The target is a DUF3024 domain-containing protein from Brevibacterium: MAIPERDIRRIEEWCLEHSPEELRQRTYVTCTVSRLLVTISLWNLCPGRSGEDHDWIEETFARLRYTASRGEWSIYRMNRNLRWRYYDLFMPSPDINAALRCIDRDETFAFWG

The starting binder is a nanobody, numbered sequentially along its chain: QVQLQESGGGLVQAGGSLRLSCAASERIYRLWKMGWFRQAPGREREFLAQIKVDFGRIYYAESVKDRTTISRDNAKNTVYLEMNNLNADDTGIYFCAAKRLPITKSEPGGPYWGQGTQVTVSS

Here is the predicted structure of the unmutated complex.
């Protein structure tokens, strides 16, 4: 039915690890849980285009889906058309750390913007 | 737009080393991560190494991690790849890649690719 609590805590911890205090005034990562989905965003304080004010820019770049009937995580990435697509280079897994490592290693440069 | 220019390729003897440079047109603190890939003839592009702006998170492909080093020089907006103990299987085109923090929603964060530099290892 729901995402395991220990998995939610691990994902939140992972997001904090990518938001170190010395950089947080310029960049940070958020994880937003909604039912069986966790959406991961990169936030940056950007100067904007010439003549514009500084704005925080959110770039939602990864989505973790928990399939409760199988107890497994899968990864979705944002494609160039701003649509979520299944990331087929990650085999669904009950191990949230495997999914998070895949996003960290990002050996295809599919995530983080 | 991020423009990347690789340099340092060429002919190297087996057992030797390479040191490649990748100069970026954008200030380094806005390049969220940079990395190196290579492509041998008839093979798919292969990940080698990456370095993230969040203070040196570095990842290496398992096949090369024992002889490969990636580093950054922030003042020069440059990333380096050093690889030792070269063999013929290391021959290929080496590419630099980067992702940047977006400036606007209409400008993509990447990936941006350099043109590549040829490395040839003689046996």
């Amino acid at each position: 039915m729901a995402i395991p609590e220990r998995d939610i805590r691990r994902i939140e911890e992972w997001c904090l690890e990518h938001s170190p205090e010395e950089l947080r005034q310029r960049t940070y990562v958020t994880c937003t849980v909604s039912r069986l989905l966790v959406t991961i965003s990169l936030w940056n304080l950007c100067p904007g285009r010439s003549g514009e004010d500084h704005d925080w820019i959110e770039e939602t770049f990864a989505r973790l889906r928990y399939t409760a009937s199988r107890g497994e995580w899968s990864i979705y990435r944002m494609n160039r058309n701003l649509r979520w697509r299944y990331y087929d280079l990650f085999m669904p897994s009950p191990d949230i750390n495997a999914a998070l490592r895949c996003i960290d290693r990002d050996e295809t440069f599919a995530f983080w913007g | 737009q991020v423009q990347l220019q690789e340099s340092g390729g060429g002919l190297v003897q087996a057992g030797g080393s390479l040191r490649l440079s990748c100069a970026a047109s954008e200030r380094i603190y806005r390049l969220w991560k940079m990395g190196w890939f290579r492509q041998a003839p008839g093979r798919e592009r292969e990940f080698l190494a990456q370095i993230k702006v969040d203070f040196g998170r570095i990842y290496y492909a398992e096949s090369v991690k024992d002889r490969t080093t990636i580093s950054r020089d922030n003042a020069k907006n440059t990333v380096y790849l050093e690889m030792n103990n070269l063999n013929a299987d290391d021959t290929g085109i080496y590419f630099c890649a980067a992702k940047r923090l977006p400036i606007t929603k209409s400008e993509p964060g990447g990936p941006y690719w350099g043109q590549g530099t040829q490395v040839t290892v003689s046996s």

All structures and binding effects here come from computation rather than measurement.

Q: Does the binder substitution K99M damage the interface with the target?

A: Yes, binding is predicted to suffer. In CDR3, K99 hydrogen-bonds to the backbone of target F109, F111 and G113. Methionine has no amino group to donate those bonds, which may explain why the variant cannot be placed reliably on the target.

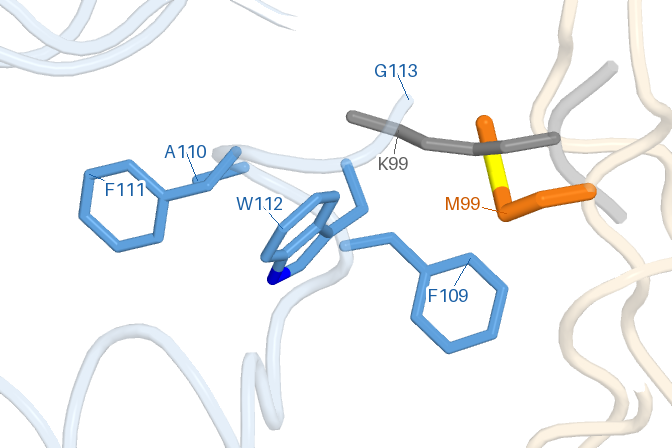
K99M beside target F109, F111 and G113, with the old side chain gray, the new one orange and target residues blue. Throughout, dashed lines are the polar contacts of just the one model drawn; the text counts only contacts that most of the models share.

Q: How does the Q50E variant bind compared with the starting design?

A: It is predicted to bind more weakly. Q50, in CDR2, lies against target F109 and hydrogen-bonds to the backbone of R105. The variant's pose is uncertain, but glutamate would replace a hydrogen-bond donor with a negative charge near target D104 and D106, probably a poor exchange.

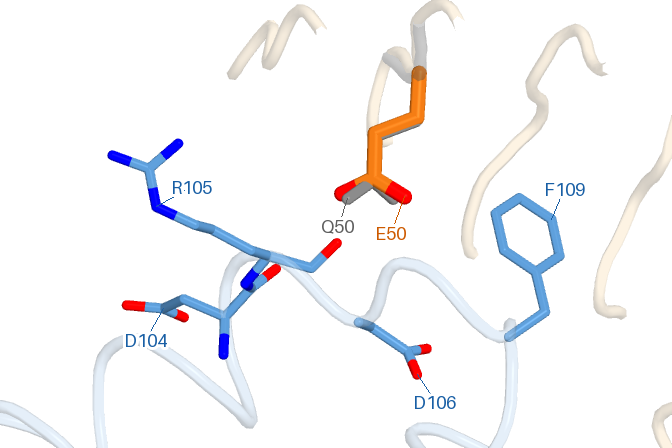
Q50E overlaid on the earlier pose, near target D104, R105, D106 and F109.

Q: What happens to predicted affinity with G35N?

A: Predicted affinity falls. G35, in CDR1, only grazes target F109, and no dependable pose emerges with asparagine. There may be too little room here for the added side chain.

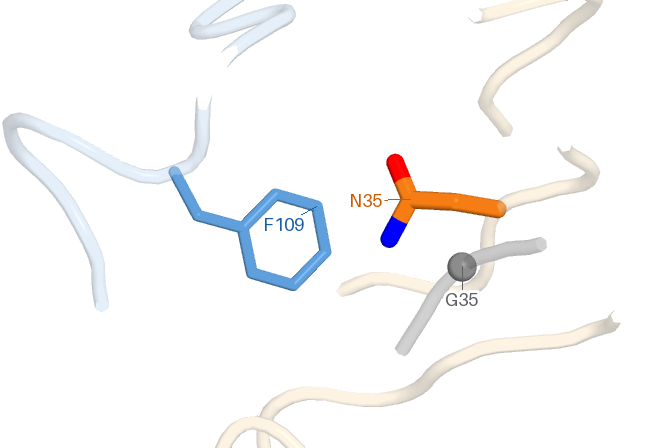
G35N beside target F109.

Q: Would F55S harm the interface?

A: No, binding is expected to hold, though the substitution is not kept. F55, in CDR2, just brushes target L23, and serine makes no lasting contact, so the ring seems dispensable. Elsewhere, binder F37 and K105 pick up target E107 and I57 respectively, while binder R57 leaves target H18.

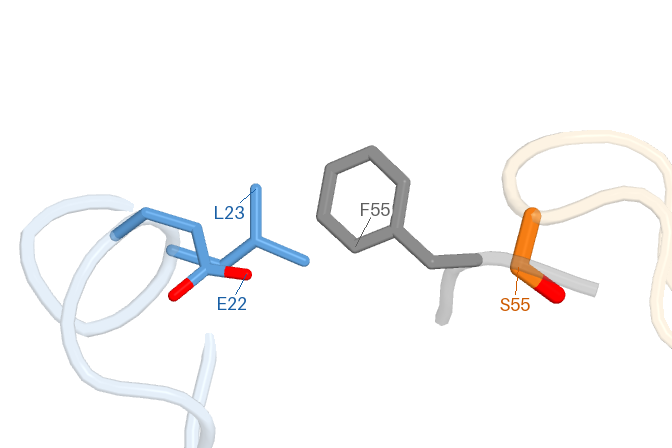
F55S near target E22 and L23.

Q: How does W32L compare with the best design so far?

A: It is modelled to bind about as well, and W32 stays. This CDR1 tryptophan rests on target L42 and W112, which leucine only skims, and binder R57 again leaves target H18. The contacts do not explain why the looser fit costs so little.

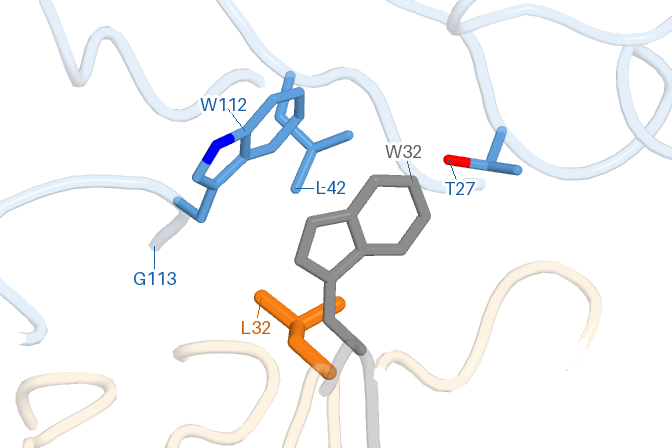
W32L among target T27, L42, W112 and G113.

Q: How does predicted affinity respond to L101H?

A: Predicted affinity drops. L101, in CDR3, sits against target N44, whereas the histidine variant has no clear placement. A flat, polar ring may fit this spot less well than a branched aliphatic chain.

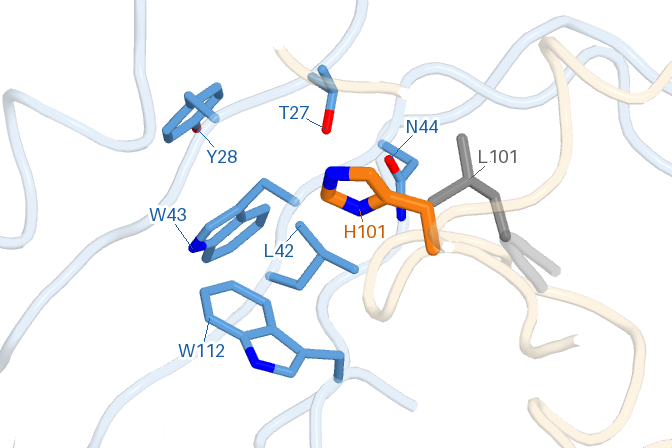
L101H overlaid on the earlier pose, near target L42, W43 and N44.

Q: Is the interface damaged by K99L?

A: Yes, binding is expected to suffer, and the pose becomes uncertain. Like methionine, leucine cannot supply the lysine's hydrogen bonds to the target backbone. Both rounds suggest that hydrophobic bulk is not enough at this position.

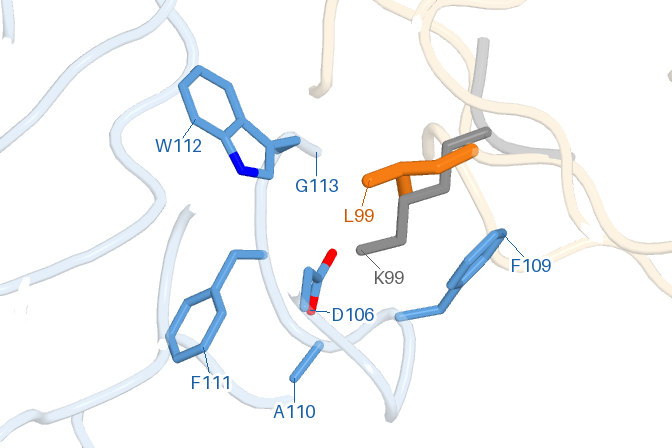
K99L overlaid on the earlier pose, near target F109, F111 and G113.

Q: How does the K33I variant bind relative to the best design so far?

A: Modelled binding is weaker, so the starting design still leads. K33, in CDR1, forms a salt bridge with target D106 and lies along F109 and W112. Isoleucine gives no trustworthy pose, plausibly because it offers hydrocarbon but no charge for the aspartate.

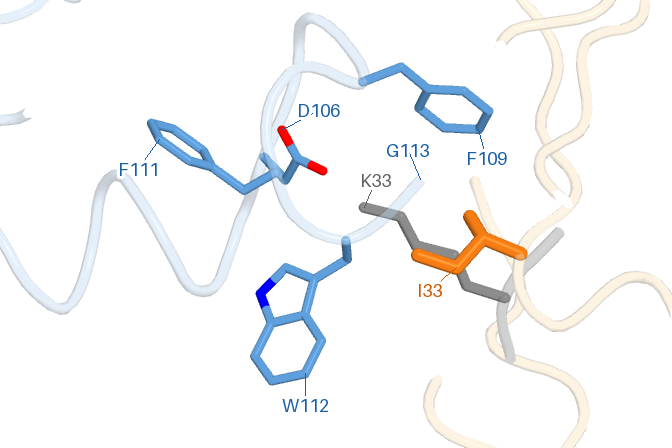
K33I beside target D106, F109 and W112.

Q: What change in predicted affinity follows from I103T?

A: Predicted affinity rises sharply, and I103T is carried forward. In CDR3, isoleucine makes only glancing contact with target C46 and I57, while threonine settles against C46. The smaller, more polar residue may let the loop seat better, though this contact alone hardly explains so large a gain.

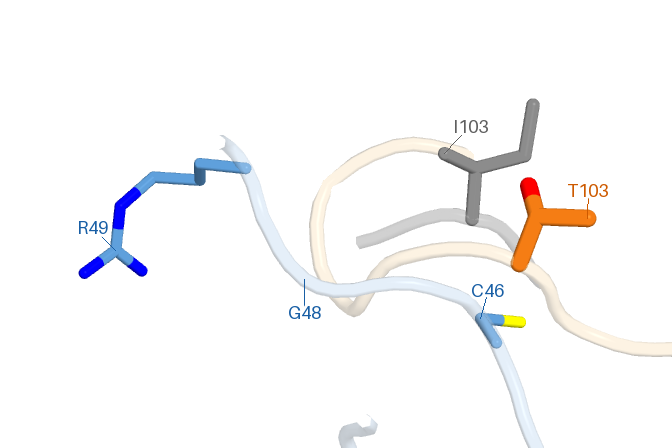
I103T near target C46, G48 and R49.

Q: Does adding R57Y+K99E to the I103T design hurt the interface?

A: Yes, predicted binding suffers badly, with no reliable pose. R57, in CDR2, hydrogen-bonds to target H18 and forms a salt bridge with D104, while binder K99 here bonds to the backbone of target F109, F111 and W112. Tyrosine cannot form the salt bridge, and glutamate would probably repel backbone carbonyls. This round cannot divide the blame between them.

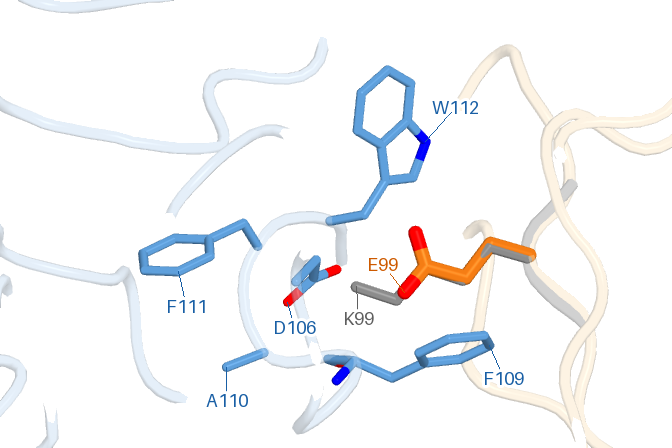
K99E overlaid on the earlier pose, near target D106, F109, F111 and W112.

Q: How does G110E bind compared with the best design so far?

A: It is predicted to bind more tightly, and G110E joins I103T. The CDR3 glycine scarcely reaches target W112 and G113. Glutamate instead lies against target R80 and forms a salt bridge with it, and binder P108 now meets R80 too. Engaging this positively charged loop residue probably brings the gain.

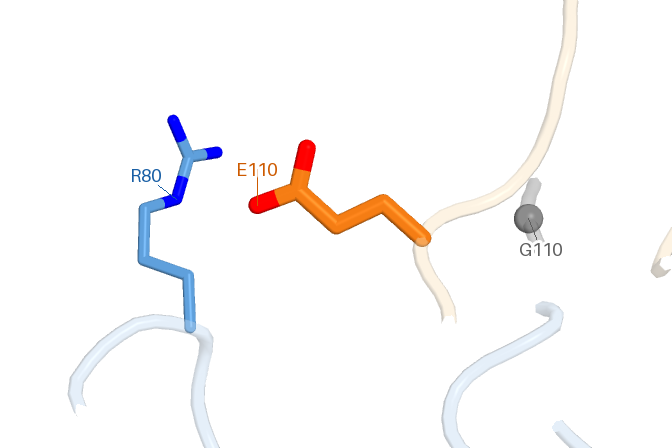
G110E beside target R80.

Q: What does K52R do to predicted affinity?

A: Predicted affinity holds about steady, and K52 stays. This CDR2 lysine forms a salt bridge with target D104 and hydrogen-bonds to its backbone. Arginine keeps the bridge, trading the backbone bond for one to target H18 and packing against W112. The shared positive charge may be what matters.

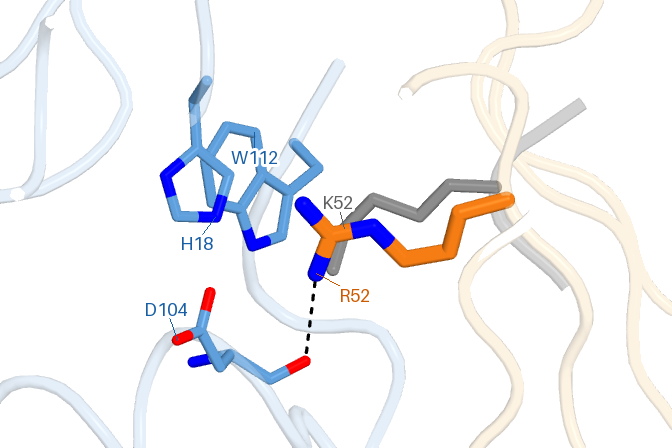
K52R among target H18, D104 and W112.

Q: Would P108I weaken the interface?

A: No, computed binding is much the same, and the substitution is not adopted. P108, in CDR3, touches target R80 and L82, while isoleucine retains only L82. Either nonpolar side chain seems an adequate partner for that leucine.

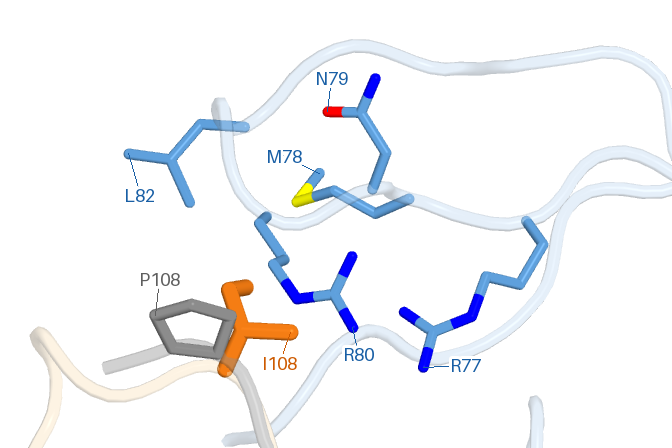
P108I near target R77, R80 and L82.

Q: How does Y59K+P102R bind next to the best design so far?

A: It is predicted to bind far more weakly. Y59, in CDR2, hydrogen-bonds to target D104 and rests against D104 and R105. Binder P102, in CDR3, nestles against target L42, N44 and E59, with a hydrogen bond from its backbone to N44. The variant has no convincing pose. Long, flexible, charged chains may fail to reproduce the fit of these rings, but neither substitution is tested alone.

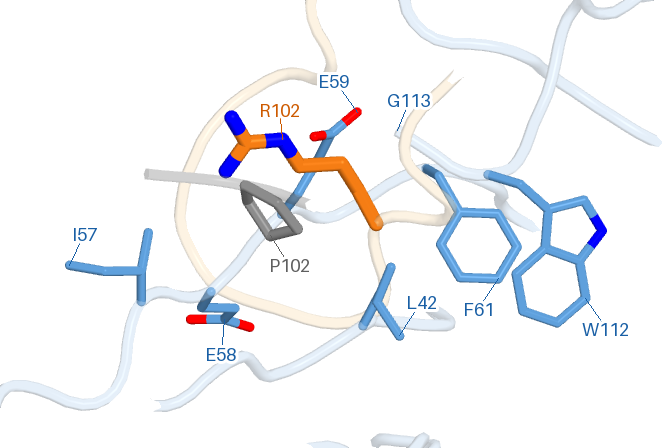
P102R overlaid on the earlier pose, near target L42, I57 and E59.

Q: How does P111T affect predicted affinity?

A: Predicted affinity falls steeply. P111, in CDR3, presses against target F109, which threonine hardly reaches. Binder K33 also loses target W112, and binder P102 loses both its packing and its hydrogen bond with target N44. These wider losses suggest that the proline helps hold the loop in shape.

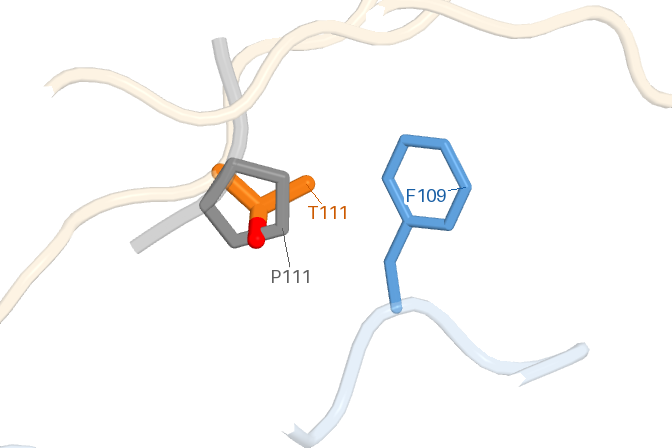
P111T beside target F109.

Q: Does W32F+M34E damage the interface of the I103T+G110E design?

A: No, it is predicted to benefit binding, and both CDR1 substitutions are kept. Phenylalanine preserves the tryptophan's packing against target L42 and W112 but gives up T27. Binder position 34 only grazes target F109 before and after, and binder R30 comes near target R26, a like charge. These contacts do not explain the gain, and neither substitution can be credited alone.

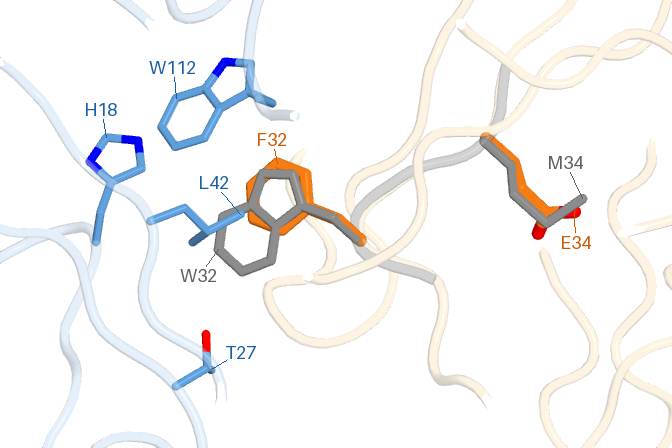
W32F+M34E with target H18, T27, L42 and W112.

Q: Which design is best overall?

A: W32F+M34E+I103T+G110E has a confidently modelled interface and is predicted to bind far better than the start. Its sequence is: QVQLQESGGGLVQAGGSLRLSCAASERIYRLFKEGWFRQAPGREREFLAQIKVDFGRIYYAESVKDRTTISRDNAKNTVYLEMNNLNADDTGIYFCAAKRLPTTKSEPGEPYWGQGTQVTVSS

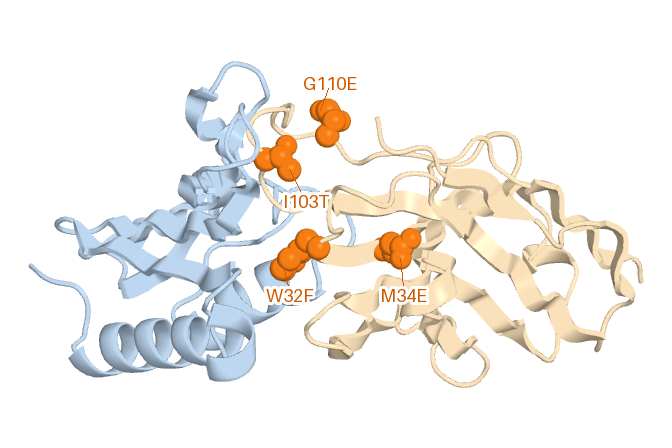
The whole final complex, with the target pale blue, the binder pale orange and the side chains changed by W32F+M34E+I103T+G110E as orange spheres.

Q: What does this target want from a binder?

A: The predictions favor a binder that grips the target from D104 to G113. Binder K99 donates hydrogen bonds to that backbone, K33 pairs with target D106, and binder R57 and a lysine or arginine at 52 face target D104. Binder F37, Q50, A97 and P111 surround target F109.

On the target's strands, the predictions favor binder L101, P102 and a small threonine at 103, with a hydrophobic residue at 32. They also favor glutamate at 110, although its salt bridge to target R80 is not seen in the final model. Binder positions 55 and 108 tolerate the substitutions tried.

The predictions argue against removing the binder's lysines at 33 and 99, placing asparagine at 35, glutamate at 50 or histidine at 101, and especially against P111T and the pairs R57Y+K99E and Y59K+P102R.